Side-chain chemistry of a minibinder for Sala_0339

This site on the bacterial UPF0335 protein Sala_0339 presents two kinds of surface. One helical stretch is rich in lysine and arginine, while the next mixes acidic residues with aliphatic and aromatic ones. A binder has to cover the nonpolar side chains without stranding the nearby charges away from water or a partner.

Target sequence: MSEATVSDEQLRLFIERIERLEEEKKGIADDIRDTYNEAKSQGYDPKIMRQIVRLRKLPPHDRKEMEAILDVYKSALGID

Starting binder, 72 residues: STPAERELRSLIRFSQRMKRAFQSDLAEVLAGDEDGEAKADDAEWARTMIGQFSTAIRVFHEMLRQAQAANQ

A model of the two together, with the target as the first chain:
């Protein structure tokens, strides 16, 4: 068995694994879209929901610090 | 430096870090497979956040400059 033959089989195995993972990724993406559509049918706003999901990716202390910065920023601009 | 100056520098650093985080989020949105309205909405929100932190950085630098002048 040649070194090239073993390398080709290894490459095929990686390609097949990636292809299966890409199918799973698409299925998850479809499920996420379906979840937002279901929420929309119940009266929720997917635009706001996506914003909440993105904000929750931040560490909790960063979310709290953003609030503190808004207070300082408003005071500097004189917004009551 | 004074405590006020140190706090302002800390706010600037945090604002710069948040701006970079939303710039990264914008890049991910623009590279993603989503289309149409959701992609446009998400990109606009990220751009709005980037703009707000850019403004905060400018305001905090002005406040820092004023605090430094007051301590001469």
């Amino acid at each position: 068995m040649s070194e090239a033959t073993v390398s080709d089989e290894q490459l095929r195995l990686f390609i097949e694994r990636i292809e299966r993972l890409e199918e799973e990724k698409k299925g998850i993406a479809d499920d996420i879209r379906d979840t937002y559509n279901e929420a929309k049918s119940q009266g929720y706003d997917p635009k706001i929901m996506r914003q909440i999901v993105r904000l929750r990716k931040l560490p909790p202390h960063d979310r709290k610090e953003m609030e503190a910065i808004l207070d300082v920023y408003k005071s500097a601009l004189g917004i009551d | 430096s004074t405590p006020a100056e140190r706090e302002l520098r800390s706010l600037i650093r945090f604002s710069q870090r948040m701006k970079r985080a939303f710039q990264s989020d914008l890049a991910e949105v623009l590279a993603g497979d989503e289309d149409g309205e959701a992609k446009a909405d998400d990109a606009e929100w990220a751009r709005t956040m980037i703009g707000q932190f850019s403004t905060a950085i400018r305001v905090f630098h002005e406040m820092l400059r004023q605090a430094q002048a007051a301590n001469q």

Every structure and binding outcome here comes from computation, with no experimental measurement behind it.

The binder meets the target with two helices. Each round makes one substitution in the template, meaning the best design so far, and is judged against it.

Round 1 tests F14D in helix 1, where the binder's Phe14 lies against the target's Asp62, Glu65, Met66 and Ile69. Affinity is expected to stay about the same, and the template is kept. Asp14 sits near the like charge of Glu65, and binder Arg17 switches its salt bridge from Asp62 to Glu65. Elsewhere, binder Glu44 pairs with target Lys47, and binder Leu11 leaves Ile69. The rearranged charge pairs may offset the lost packing.

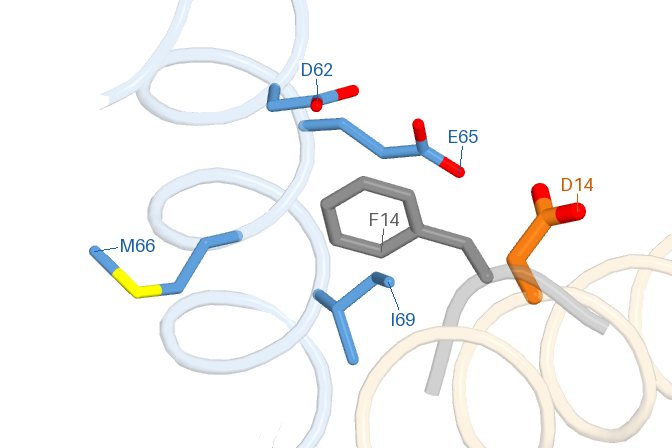
F14D, with the old side chain in gray, the new one in orange, and target residues Asp62, Glu65, Met66 and Ile69 in blue. Here and below, any dashes link polar atoms that lie close in one sampled model; the text goes by what most predictions agree on, which may be fewer bonds.

In round 2, F53Y adds a hydroxyl to a helix 2 ring that rests on target Met66. The substitution is expected to reduce affinity. The variant has no reliable modelled pose, so its contacts are unknown, but a hydroxyl is generally costly to bury without a hydrogen-bond partner.

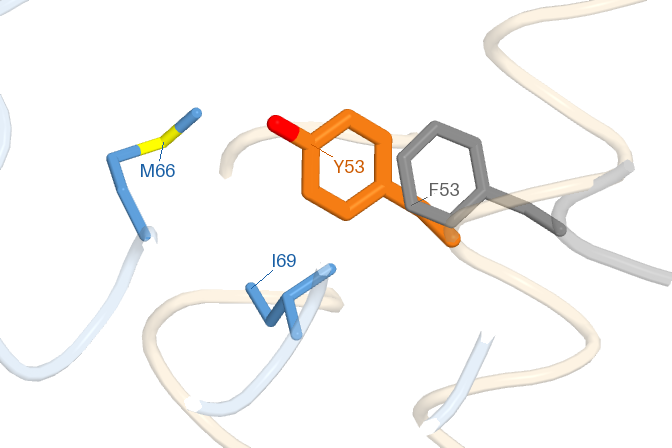
F53Y with target Met66 and Ile69.

Round 3 makes L11A, shortening a helix 1 leucine that contacts target Ile69. This is expected to enhance affinity, and Ala11 enters the template. The alanine only grazes Ile69, while in helix 2 Val59 gains contact with target Leu77 and Phe60 with target Tyr73. Binder Met18 draws away from target Asp62 and Met66. Less bulk at position 11 may let helix 2 settle more closely onto the nonpolar surface.

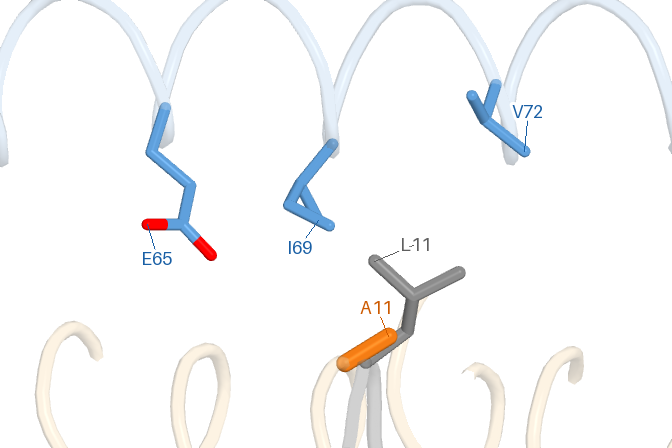
L11A with target Glu65, Ile69 and Val72.

Binder Gln52, in helix 2, leans on target Tyr73, and round 4 changes it with Q52L. A large reduction in affinity is expected. The complex cannot be modelled with confidence. Leucine is close to glutamine in size, so its branching or its lack of a polar amide may be responsible.

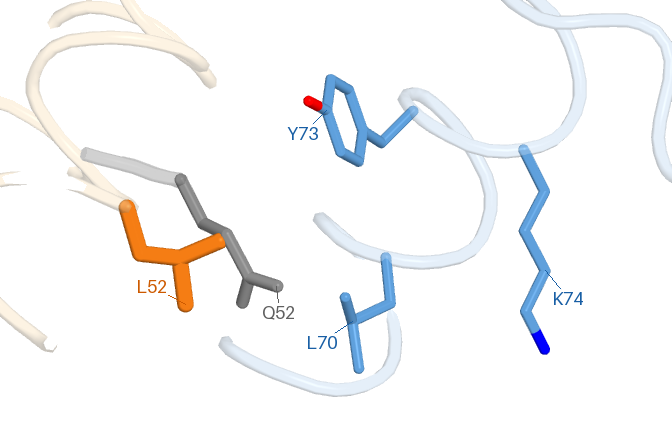
Q52L beside target Leu70, Tyr73 and Lys74.

Round 5 introduces V29E at a binder valine that only brushes target Arg54. The substitution is expected to reduce affinity sharply. No dependable pose emerges, and so there is no evidence for the salt bridge that a glutamate near an arginine might suggest. The valine may instead matter to the binder's own packing.

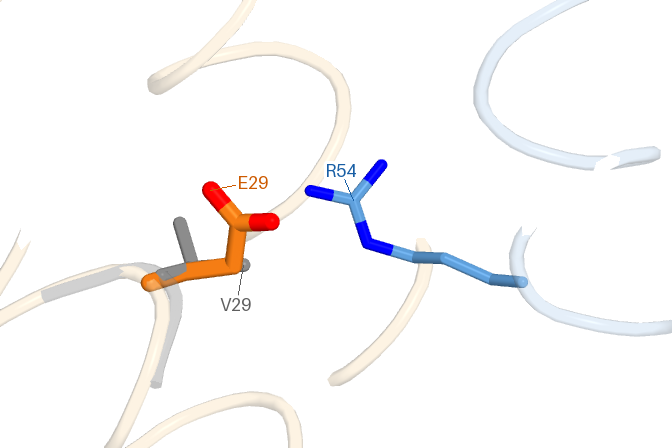
V29E laid onto the earlier design's pose, with target Arg54.

Round 6, D42A, removes a helix 2 carboxylate that forms salt bridges with target Arg50 and Arg54 and also lies against Arg50. Reduced affinity is expected. Ala42 makes only marginal contact with Arg54, and the likely cost is the loss of charge pairing with almost nothing to replace it.

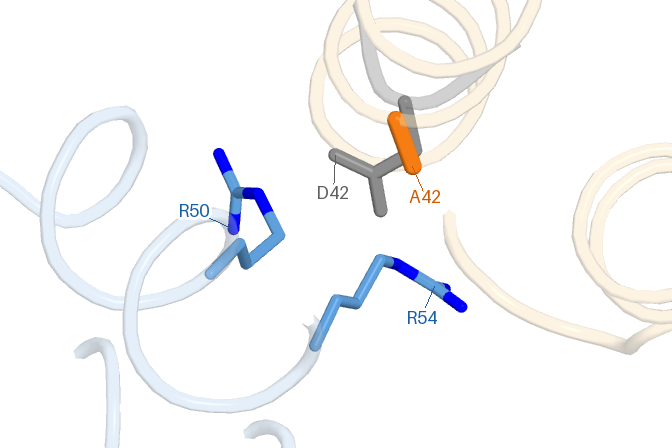
D42A with target Arg50 and Arg54.

In round 7, R17N replaces the helix 1 arginine that pairs with target Asp62. The change is expected to reduce affinity. Asn17 has no lasting contact with the target. Binder Phe14 also loses Asp62, and binder Asp42 loses target Arg50, although binder Glu44 gains a salt bridge to target Lys47. A short, neutral amide probably cannot stand in for a long cation here.

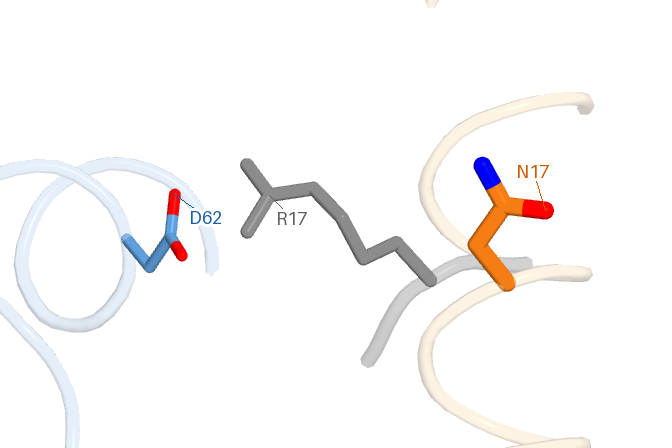
R17N with target Asp62.

Round 8 returns to binder Val29, at the fringe of target Arg54, with V29W. Affinity is expected to fall steeply, and the variant cannot be placed reliably on the target. Since an acid and a large aromatic fare alike, the position may need a compact nonpolar residue, though its faint target contact does not explain the size of either loss.

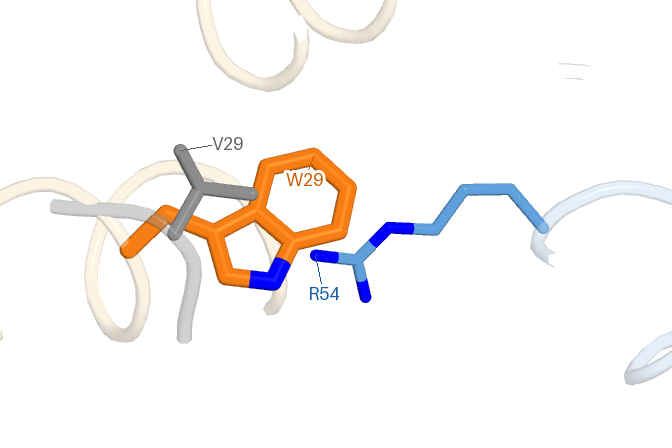
V29W near target Arg54.

Round 9 tries D42Y, again replacing the binder aspartate that bridges target Arg50 and Arg54. Expected affinity is essentially unchanged, so Asp42 stays in the template. Tyr42 lies against Arg54, while binder Trp45 loses that contact. Binder Ala38 now meets Arg50, and binder Met18 meets target Asp62. Aromatic rings pack well against arginine, which may repay the lost salt bridges in a way alanine cannot.

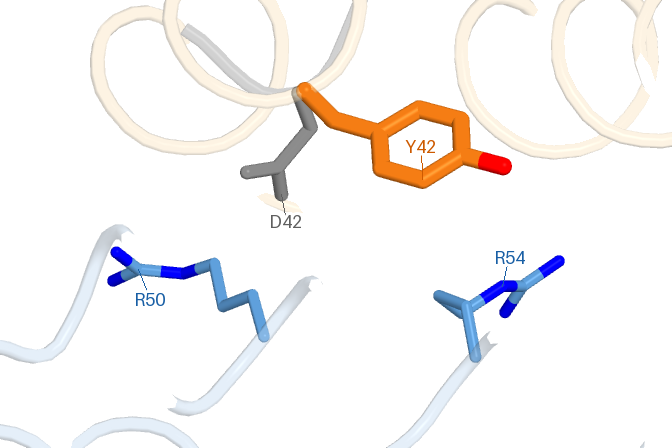
D42Y with target Arg50 and Arg54.

The binder's Phe60, in helix 2, spans target Ile69, Val72 and Tyr73. Round 10 substitutes it with F60V, which is expected to reduce affinity. Val60 keeps no consistent hold on the target, presumably because it is too short to reach the surface that the ring covers.

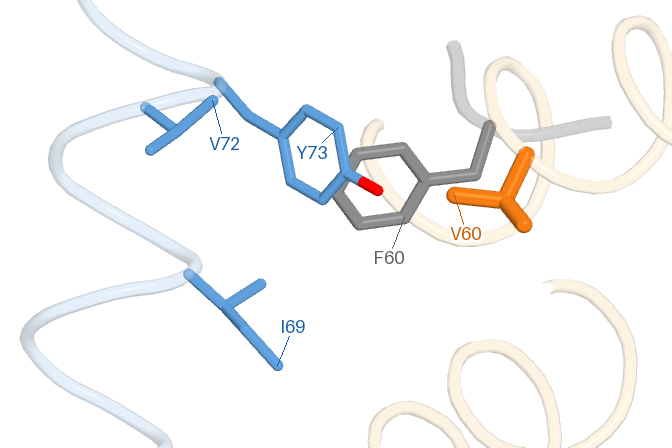
F60V with target Ile69, Val72 and Tyr73.

Round 11 makes F60L, putting a longer aliphatic side chain in place of the same ring and its contacts. Here too the prediction is reduced affinity. Leu60 just skims target Ile69. Together, these two rounds suggest that nonpolar character alone is insufficient and that the patch needs the reach and breadth of a ring.

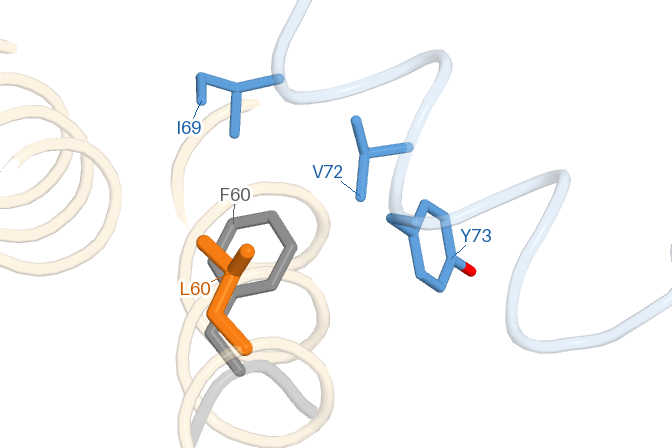
F60L with target Ile69, Val72 and Tyr73.

Round 12 applies F53Y to the template carrying Ala11, in which binder Phe53 touches target Leu70 as well as Met66. The substitution is expected to reduce affinity greatly. Again there is no trustworthy pose, but a loss in both backgrounds supports the inference that these nonpolar surroundings tolerate a hydroxyl poorly.

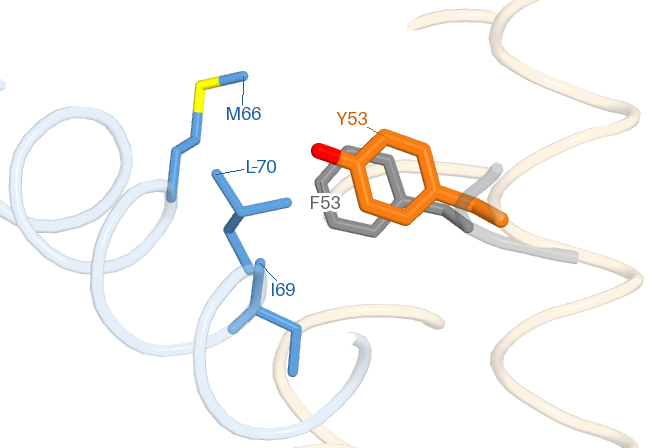
F53Y with target Met66, Ile69 and Leu70.

In round 13, Q52F puts an aromatic ring where the binder's glutamine meets target Tyr73. Much lower affinity is expected. The binding geometry is too uncertain to show any stacking between the rings. As with leucine, a bulky nonpolar group may fit poorly in space occupied by a slim, polar side chain.

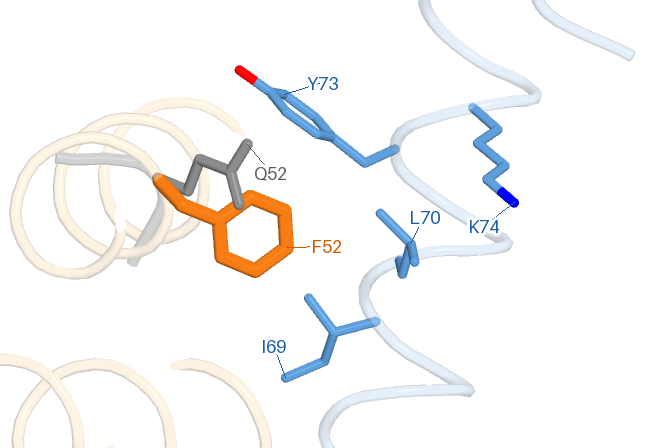
Q52F with target Ile69, Leu70, Tyr73 and Lys74.

Round 14 makes A21W at a helix 1 alanine that has no persistent target contact. The substitution is expected to enhance affinity, and Trp21 joins Ala11 in the template. The indole reaches Leu58 in a target loop, and binder Met18 now touches that leucine too. Binder Asp42 gains a backbone hydrogen bond to target Arg54, while binder Asp41 loses its salt bridge with target Arg50. Covering a nonpolar residue beyond alanine's reach is the likely benefit.

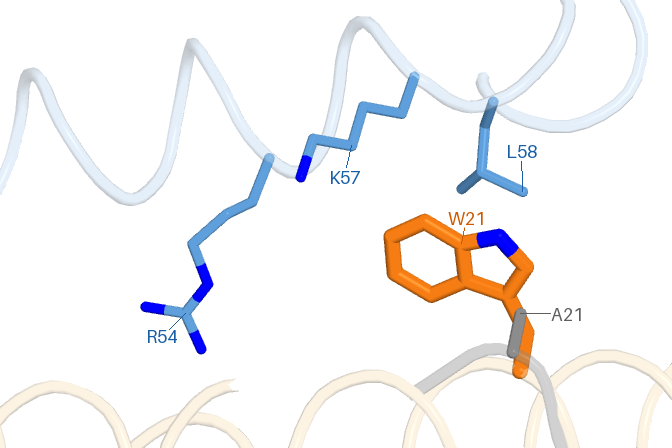
A21W with target Arg54, Lys57 and Leu58.

Round 15 makes the same exchange in helix 2, A46W, where the alanine lightly touches target Arg54. This is expected to reduce affinity by a wide margin. Trp46 does lie against Arg54, but the arginine loses both its packing with binder Trp45 and its backbone hydrogen bond with binder Asp42. The added ring seems to displace existing partners in an already crowded spot.

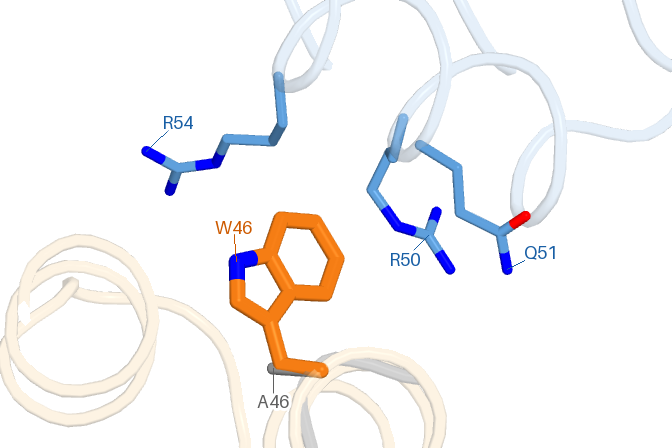
A46W with target Arg50, Gln51 and Arg54.

In round 16, D25E adds a methylene to the helix 1 aspartate that pairs with target Arg54. Enhanced affinity is expected, and Glu25 is carried forward. It keeps that salt bridge, lies along the arginine's side chain and also pairs with target Lys57. Arg54 gives up binder Asp42 and gains binder Glu28, while binder Phe22 picks up target Leu55. The extra reach probably lets helix 1 engage the basic patch more fully.

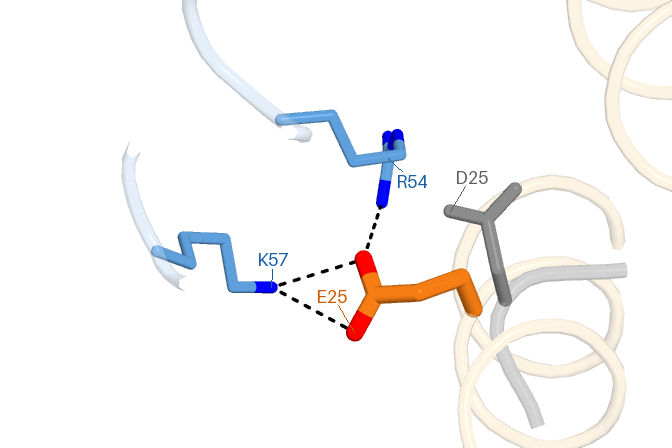
D25E with target Arg54 and Lys57.

Round 17 tests Q52M in a template where binder Gln52 makes only glancing contact with target Leu70 and Tyr73. The substitution is expected to reduce affinity. Met52 settles against Leu70, but binder Phe53 loses that residue, and binder Trp21 and Glu25 no longer pack against target Arg54. Methionine may compete with its neighbor and shift the interface. All three replacements tried at position 52 are nonpolar, so the loss of the amide remains a plausible common cause.

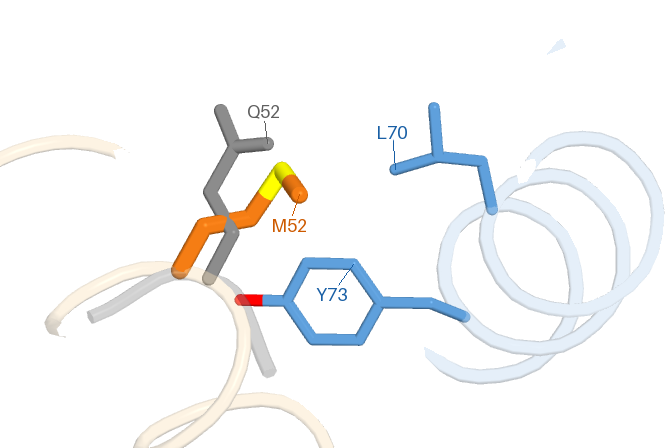
Q52M with target Leu70 and Tyr73.

The best design in the series is L11A+A21W+D25E. It is expected to have much higher affinity than the starting binder, and its interface is modelled with confidence.

Its sequence: STPAERELRSAIRFSQRMKRWFQSELAEVLAGDEDGEAKADDAEWARTMIGQFSTAIRVFHEMLRQAQAANQ

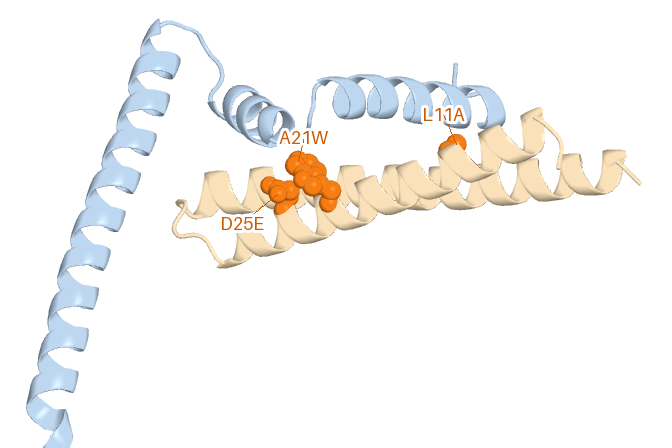
The whole final complex, with the target in pale blue, the binder in pale orange, and the side chains that differ from the start as orange spheres.

On the target's nonpolar surface, the predictions favor phenylalanine at binder positions 53 and 60, the first against Met66 and Leu70 and the second across Ile69, Val72 and Tyr73. Binder Thr55, Ala56 and Val59 complete the packing around Tyr73. Alanine is preferred to leucine at binder position 11, whereas position 21 benefits from tryptophan, which in the best design covers target Arg54, Leu55 and Leu58. Binder Phe14 has broad contacts, yet aspartate serves about as well in the starting background.

Around the charged residues, the predictions favor opposite charges with enough reach: binder Arg17 for target Asp62, and binder Glu25, accompanied by Glu28, for target Arg54 and Lys57. Binder position 42 can engage the target's arginines with either aspartate or tyrosine. Binder Trp45 lies over target Gln51, Arg54 and Leu55, although no round tests it directly.

Within the binder, the predictions argue against a hydroxyl on the ring at position 53, smaller aliphatic residues at 60, asparagine at 17, alanine at 42 and tryptophan at 46. They also favor keeping compact Val29 and polar Gln52, which touch the target only modestly but lose predicted affinity with every replacement tried.